# A nanobody against the loops of a Halostella copper-binding protein

A lysine, with its long hydrocarbon stem and charged tip, sits beside a proline in a loop of the target, a plastocyanin/azurin family copper-binding protein from Halostella.

Target sequence: MPRRRAFLSAAVVGVTGFSGCTGLLGTGDSSEPDGNVVELTGTNEFNPDEMTVQTGTTVTWEWTSPNHNIVVDSQPDDADWDGHEQIESSGHTYEHTFTVAGQYDYYCKPHQSTGMTGTIHVEEGEEEQEE

Starting nanobody: QVQLQESGGGLVQAGGSLRLSCAASRSDVIIYFANWYRQPPGMQRELVATINDDDRASYADSVKGRFTISRDRARNTVYLQMNSLKPEDTGVYYCNADLLDLDSRLFYDYWGQGTQVTVSS

Predicted starting complex, target first:
Amino acid sequence: MPRRRAFLSAAVVGVTGFSGCTGLLGTGDSSEPDGNVVELTGTNEFNPDEMTVQTGTTVTWEWTSPNHNIVVDSQPDDADWDGHEQIESSGHTYEHTFTVAGQYDYYCKPHQSTGMTGTIHVEEGEEEQEE
Amino acid sequence: QVQLQESGGGLVQAGGSLRLSCAASRSDVIIYFANWYRQPPGMQRELVATINDDDRASYADSVKGRFTISRDRARNTVYLQMNSLKPEDTGVYYCNADLLDLDSRLFYDYWGQGTQVTVSS
């Protein structure tokens, strides 16, 4: 996952220079700032296919291959996650912030029969410390 | 107003073969996923075969090795080749497909009206 090529988008270039190339963004790269990313891969997988986050966390899905979507299979009764049912191509991103604790199971409809499934476990927040 | 059309059903003796076809009637949608279901007399509809967008197929255990699902993309048509037919294969066979509209990038789920397959012993 090198900065890749990608350089880029996040473009926080603003203050500057993200591309992974400058040391300035090193401040505060400790734990979670960007660890909540699920890739939709060219081998037709969600990667990681299982993730645990706390309430209030935003998870980002990144398409690195075409012909994927996100369909919710099950979620806590009080939750209202709609997934992202439009088919997208490589380069698309989608975010959702989970506010209800519980287990969220989802799948990619084009690849459901080959096992393209994922799970988010949302726990009551006990991090996000130190405010 | 049905956008999927099945054909190829009929009466056949045990051990025989039939080929079912399912065609989308509009050229501005693409068959993305397709399934064949069947409803035996007096029973609930059951899944028989599935083909996904990269032509990988899966089958119910009762038909593995005898049935083959395939797709002709140029004709926007899905087939079910049924070999070594048995009386328990008798039923109404339904095509079900997700059609992808390239403009909206959403799937539309359609069912055909069904075609009768009768296997006599």

All structures and binding outcomes here are computed predictions, not measurements. Each design is compared with the parent sequence, the best one so far. Numbering runs sequentially along each chain, and residues belong to the binder unless labelled as the target's.

## CDR1 and the middle of CDR3

The first design makes the swaps F33→D in CDR1 and L106→D in CDR3. The starting nanobody cannot be placed reliably on the target, so the old contacts are unknown. This variant is predicted to bind worse and is dropped. It cannot be placed either, leaving the result unexplained.

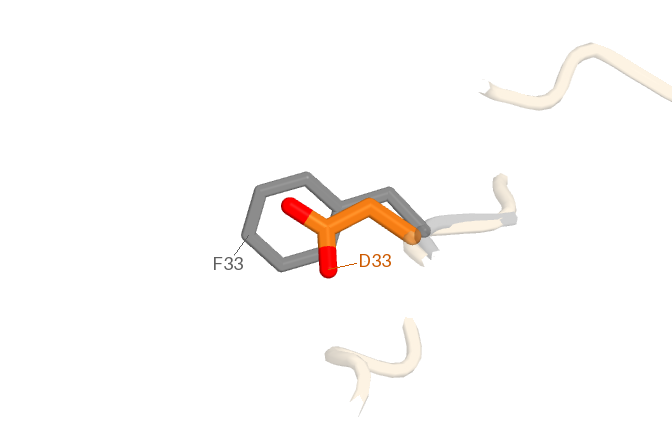
F33→D, with no target residue near enough to draw; close-ups show old side chains gray, new ones orange and target residues blue. Each close-up shows one of several predicted models, with close polar atoms joined by dashes; only those that persist from model to model count as bonds in the text.

Y32→F removes a hydroxyl in CDR1, and S104→L adds bulk in CDR3, again with the old contacts unknown. For this pair, the predicted verdict is favorable, and both swaps are kept. A defined complex appears, with F32 against target K109 and P110 and a backbone hydrogen bond linking L104 to target Q86. A plain phenyl ring may suit the lysine stem and proline better than a phenol does, though either swap could be responsible.

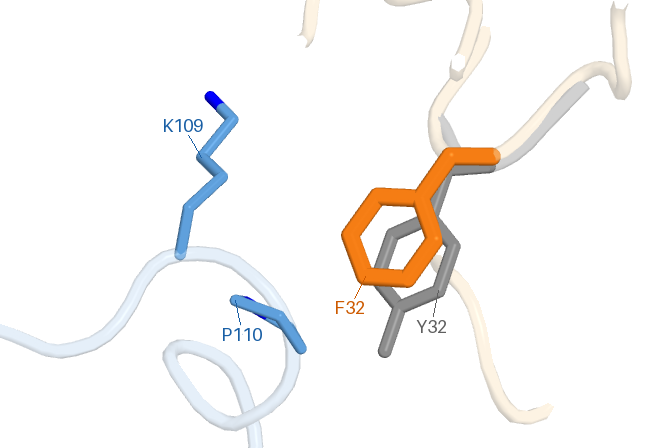
Y32→F beside target K109 and P110.

F32→L replaces that ring, while L106→N replaces a leucine resting on target E85 and Q86. With these swaps, predicted affinity falls sharply, and the parent stays. No dependable binding mode remains, perhaps because two packing contacts weaken at once.

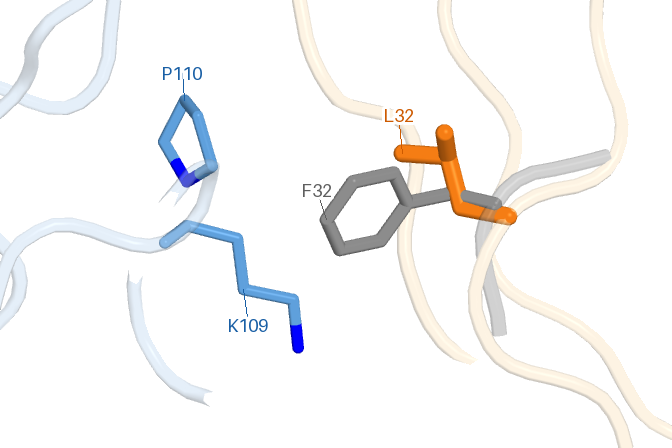
F32→L beside target K109 and P110.

## Around target I87

The next design combines F33→D, A57→T in CDR2 and L100→Y in CDR3. Of the old residues, only L100 reaches the target, grazing its I87. If tested, this design is expected to finish far behind the parent sequence. Its position is uncertain; tyrosine may crowd target I87, but the three effects cannot be separated.

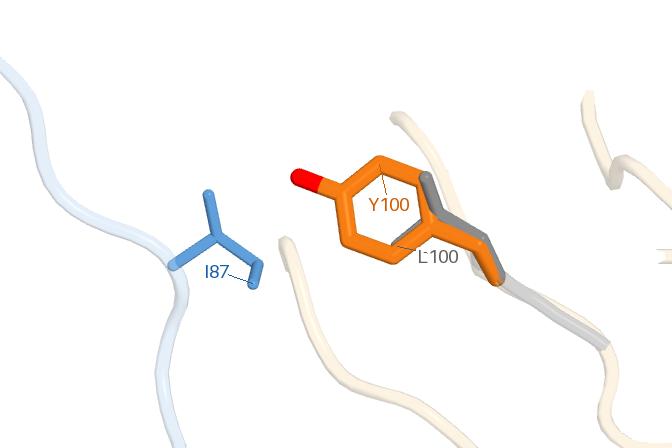
L100→Y near target I87.

L100→P comes with F107→L, which replaces a CDR3 ring lying across target I87, K109 and P110. Versus the parent, the pair is predicted to bind far worse. No convincing complex forms. Proline may distort CDR3, and leucine may be too small to span both target loops.

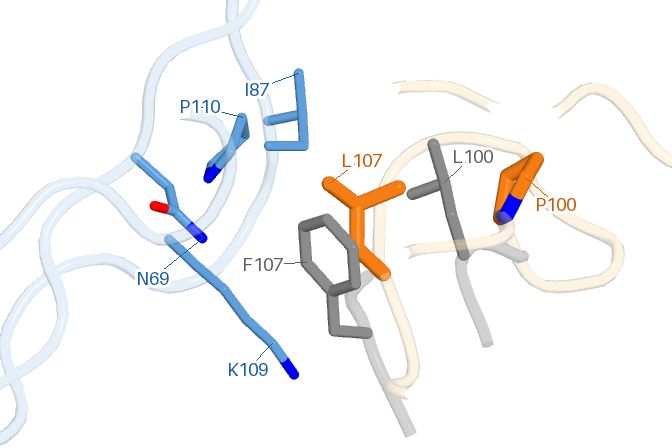
F107→L and L100→P with target N69, I87, K109 and P110.

L100→W is paired with R105→Q. In CDR3, R105 lies against target Q86 and I87, hydrogen-bonds to that isoleucine's backbone through both main chain and side chain, and forms a salt bridge with target E88. The swaps seem to diminish modelled affinity greatly, so the parent again stands. The fit becomes uncertain, plausibly because glutamine lacks the charge or tryptophan lacks room.

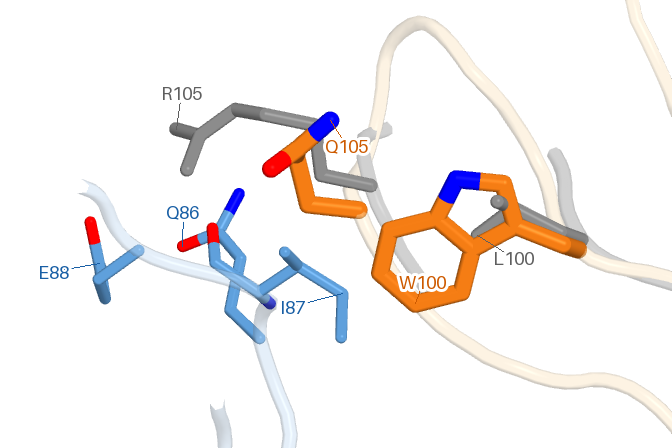
R105→Q and L100→W with target Q86, I87 and E88.

## CDR2 and the edges of the site

F33→D now joins D54→E and S58→D in CDR2. None of the old residues holds a steady contact. This variant is predicted to bind better and becomes the parent. D33 forms a salt bridge with target K109, E54 brushes target S113 and T114, and D58 has no lasting partner. The charge pair is a likely contributor; the earlier designs containing D33 may have suffered from their other swaps.

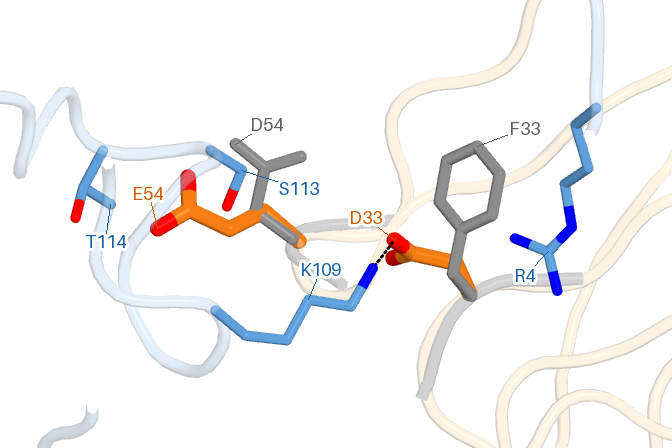
D54→E and F33→D with target R4, K109, S113 and T114.

D103→S and D109→N remove two negative charges from CDR3, neither in regular contact with the target. Here the computed verdict is favorable, and both are carried forward. The new residues find no steady partners either, so contacts do not explain the gain. Reduced repulsion from this acidic target is one possibility.

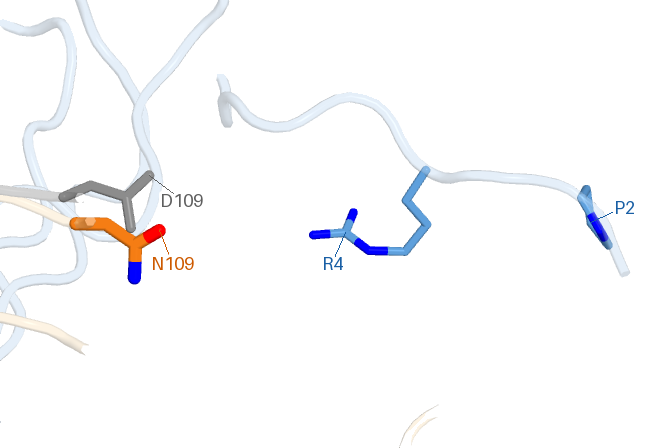
Binder D109→N with target P2 and R4.

F32→I, N52→S and E54→L alter the ring on target K109 and P110, a CDR2 asparagine skimming target S113, and a glutamate now resting on target T114. With these swaps, predicted affinity falls steeply. The binder has no clear placement, possibly because branched isoleucine cannot reproduce a flat ring's packing, although the CDR2 swaps may also matter.

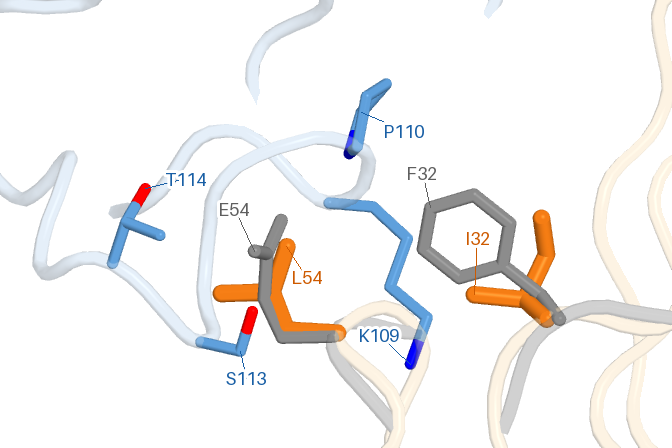
E54→L and F32→I with target K109, P110, S113 and T114.

## CDR3 along target E85 to E88

F32→Y, R105→K and F107→N change both rings on target K109 and P110, along with the arginine paired to target E88. If tested, the design is expected to trail the parent by a wide margin. Its binding mode is unresolved. Lysine keeps the charge but lacks arginine's forked hydrogen-bonding group, and the other swaps add polarity where nonpolar packing may be preferred.

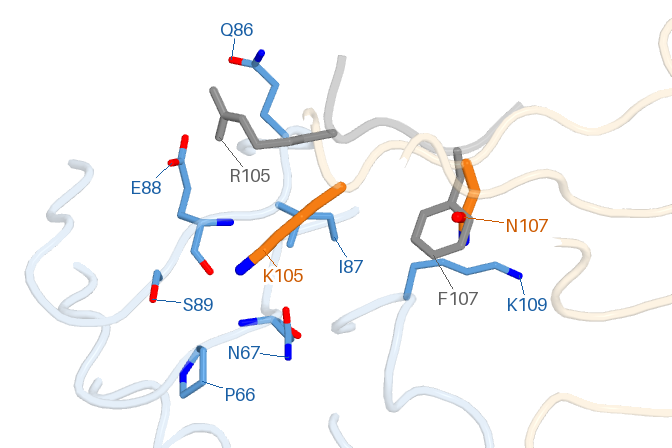
F107→N and R105→K with target residues including Q86, I87, E88 and K109.

E54→A, L104→I and R105→N alter the contact with target T114, the backbone bond to target Q86 and the arginine's network. Versus the parent, predicted binding is far worse. A54 only grazes target T114, I104 loses steady contact, and D53 loses a hydrogen bond to target S113. N105 still touches target I87, but without the hydrogen bonds or salt bridge, which suggests that packing alone is insufficient here.

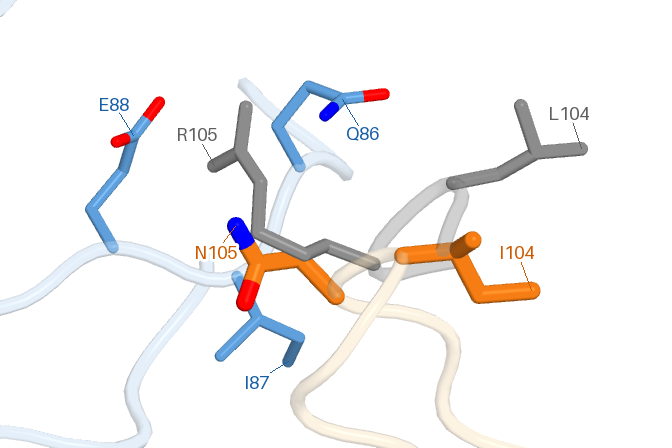
R105→N and L104→I with target Q86, I87 and E88.

F32→Y returns the hydroxyl to the ring by target P110, while L104→G and L106→N replace the leucines engaging target Q86. Together they seem to diminish computed affinity severely, leaving the parent unchanged. No reliable complex emerges. Glycine may loosen the loop, and the more polar residues may pack poorly.

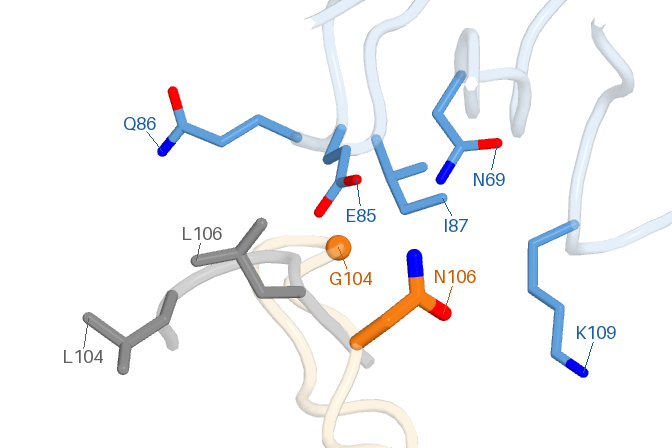
L106→N and L104→G with target N69, E85, Q86, I87 and K109.

## Around target K109 and P110

D33→E lengthens the acid paired with target K109, and L106→M changes the side chain on target E85 and Q86. This variant is predicted to bind about as well as the parent, which is retained. Both positions keep their contacts, probably because their chemistry is conserved, although E54 slips off target T114.

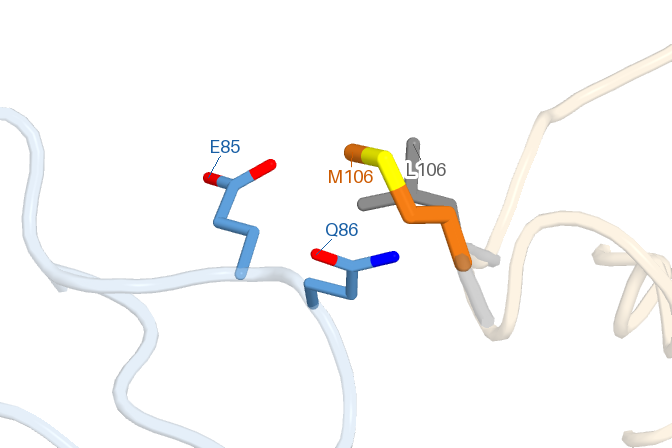
L106→M beside target E85 and Q86.

D98→L replaces a CDR3 acid that both touches target K109 and forms a salt bridge with it, while R105→Q neutralizes the partner of target E88. For this pair, the predicted verdict is strongly unfavorable. The binder no longer settles in a defined position, plausibly because charge pairs to both target loops are removed.

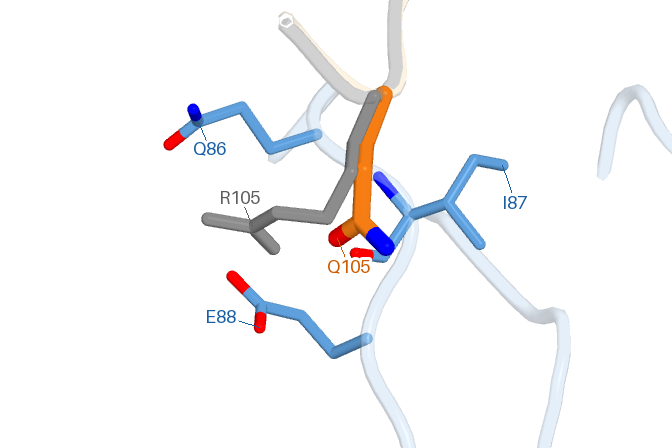
R105→Q with target Q86, I87 and E88.

D33→N turns the other acid on target K109 into an amide, and N52→T changes a light contact with target S113. With these swaps, modelled affinity falls a long way. Neither new residue holds a contact, E54 leaves target T114, and D98 stops packing against target K109. Since asparagine nearly matches aspartate in shape, lost charge is a likely cause, though T52 may contribute.

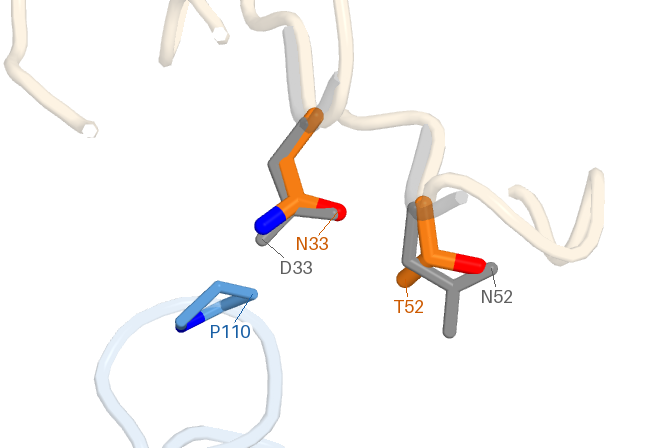
D33→N and N52→T with target P110.

F32→W enlarges the ring on target K109 and P110, and L99→V shortens a CDR3 residue with no steady partner. If tested, this design is expected to come out ahead, and it becomes the parent. W32 rests on target P110 alone, V99 remains without a partner, and E54 gains packing against target S113. A broad indole face may suit proline, but valine could also help by shaping CDR3.

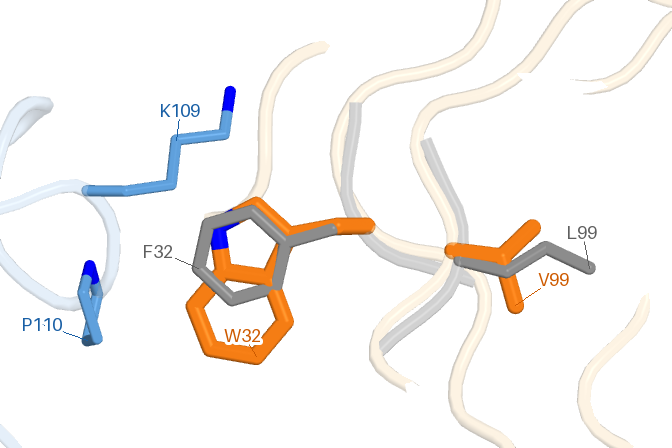
F32→W and L99→V with target K109 and P110.

N96→Y, D98→T and R105→Y change a noncontacting CDR3 residue and the salt-bridge partners of target K109 and E88. Versus the parent, the design is predicted to bind far worse and is dropped. It has no trustworthy placement, again consistent with losing both charge pairs.

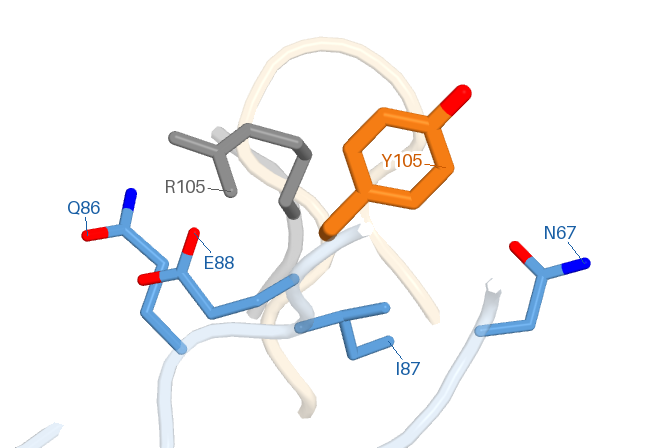
R105→Y with target N67, Q86, I87 and E88.

## The whole interface

The best design carries Y32→W, F33→D, D54→E, S58→D, L99→V, D103→S, S104→L and D109→N. It has a confidently modelled interface and is predicted to bind far better than the start.

Final sequence: QVQLQESGGGLVQAGGSLRLSCAASRSDVIIWDANWYRQPPGMQRELVATINDEDRADYADSVKGRFTISRDRARNTVYLQMNSLKPEDTGVYYCNADVLDLSLRLFYNYWGQGTQVTVSS

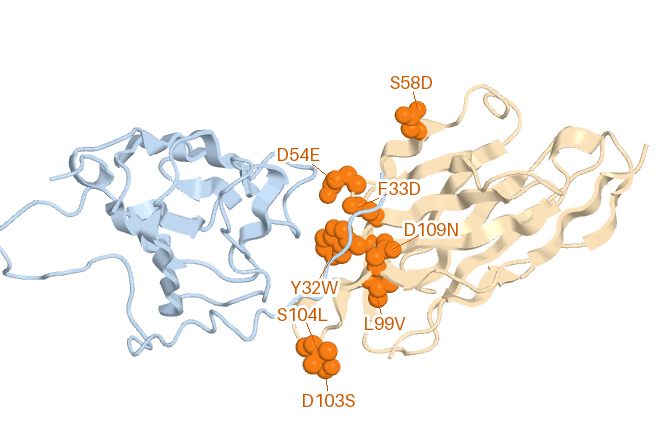
The final complex, with the target pale blue, the binder pale orange and side chains that differ from the start as orange spheres.

The predictions favor a binder that grips two target loops. Around target K109 and P110, they favor aspartate or glutamate at binder position 33, aspartate at 98, phenylalanine at 107, and tryptophan or phenylalanine at 32. Beside these, D53 hydrogen-bonds to target S113, and E54 lies against target S113 and T114. Along target E85 to E88, they favor arginine at 105, leucine at 100 for packing and at 104 with its backbone hydrogen bond, and leucine or methionine at 106.

They disfavor designs that replace R105, neutralize D33 or D98, put an aliphatic residue or tyrosine at 32, remove the ring at 107, place a large ring or proline at 100, or put a short polar residue at 106. Because every swap comes with others, each preference is an inference from combined changes.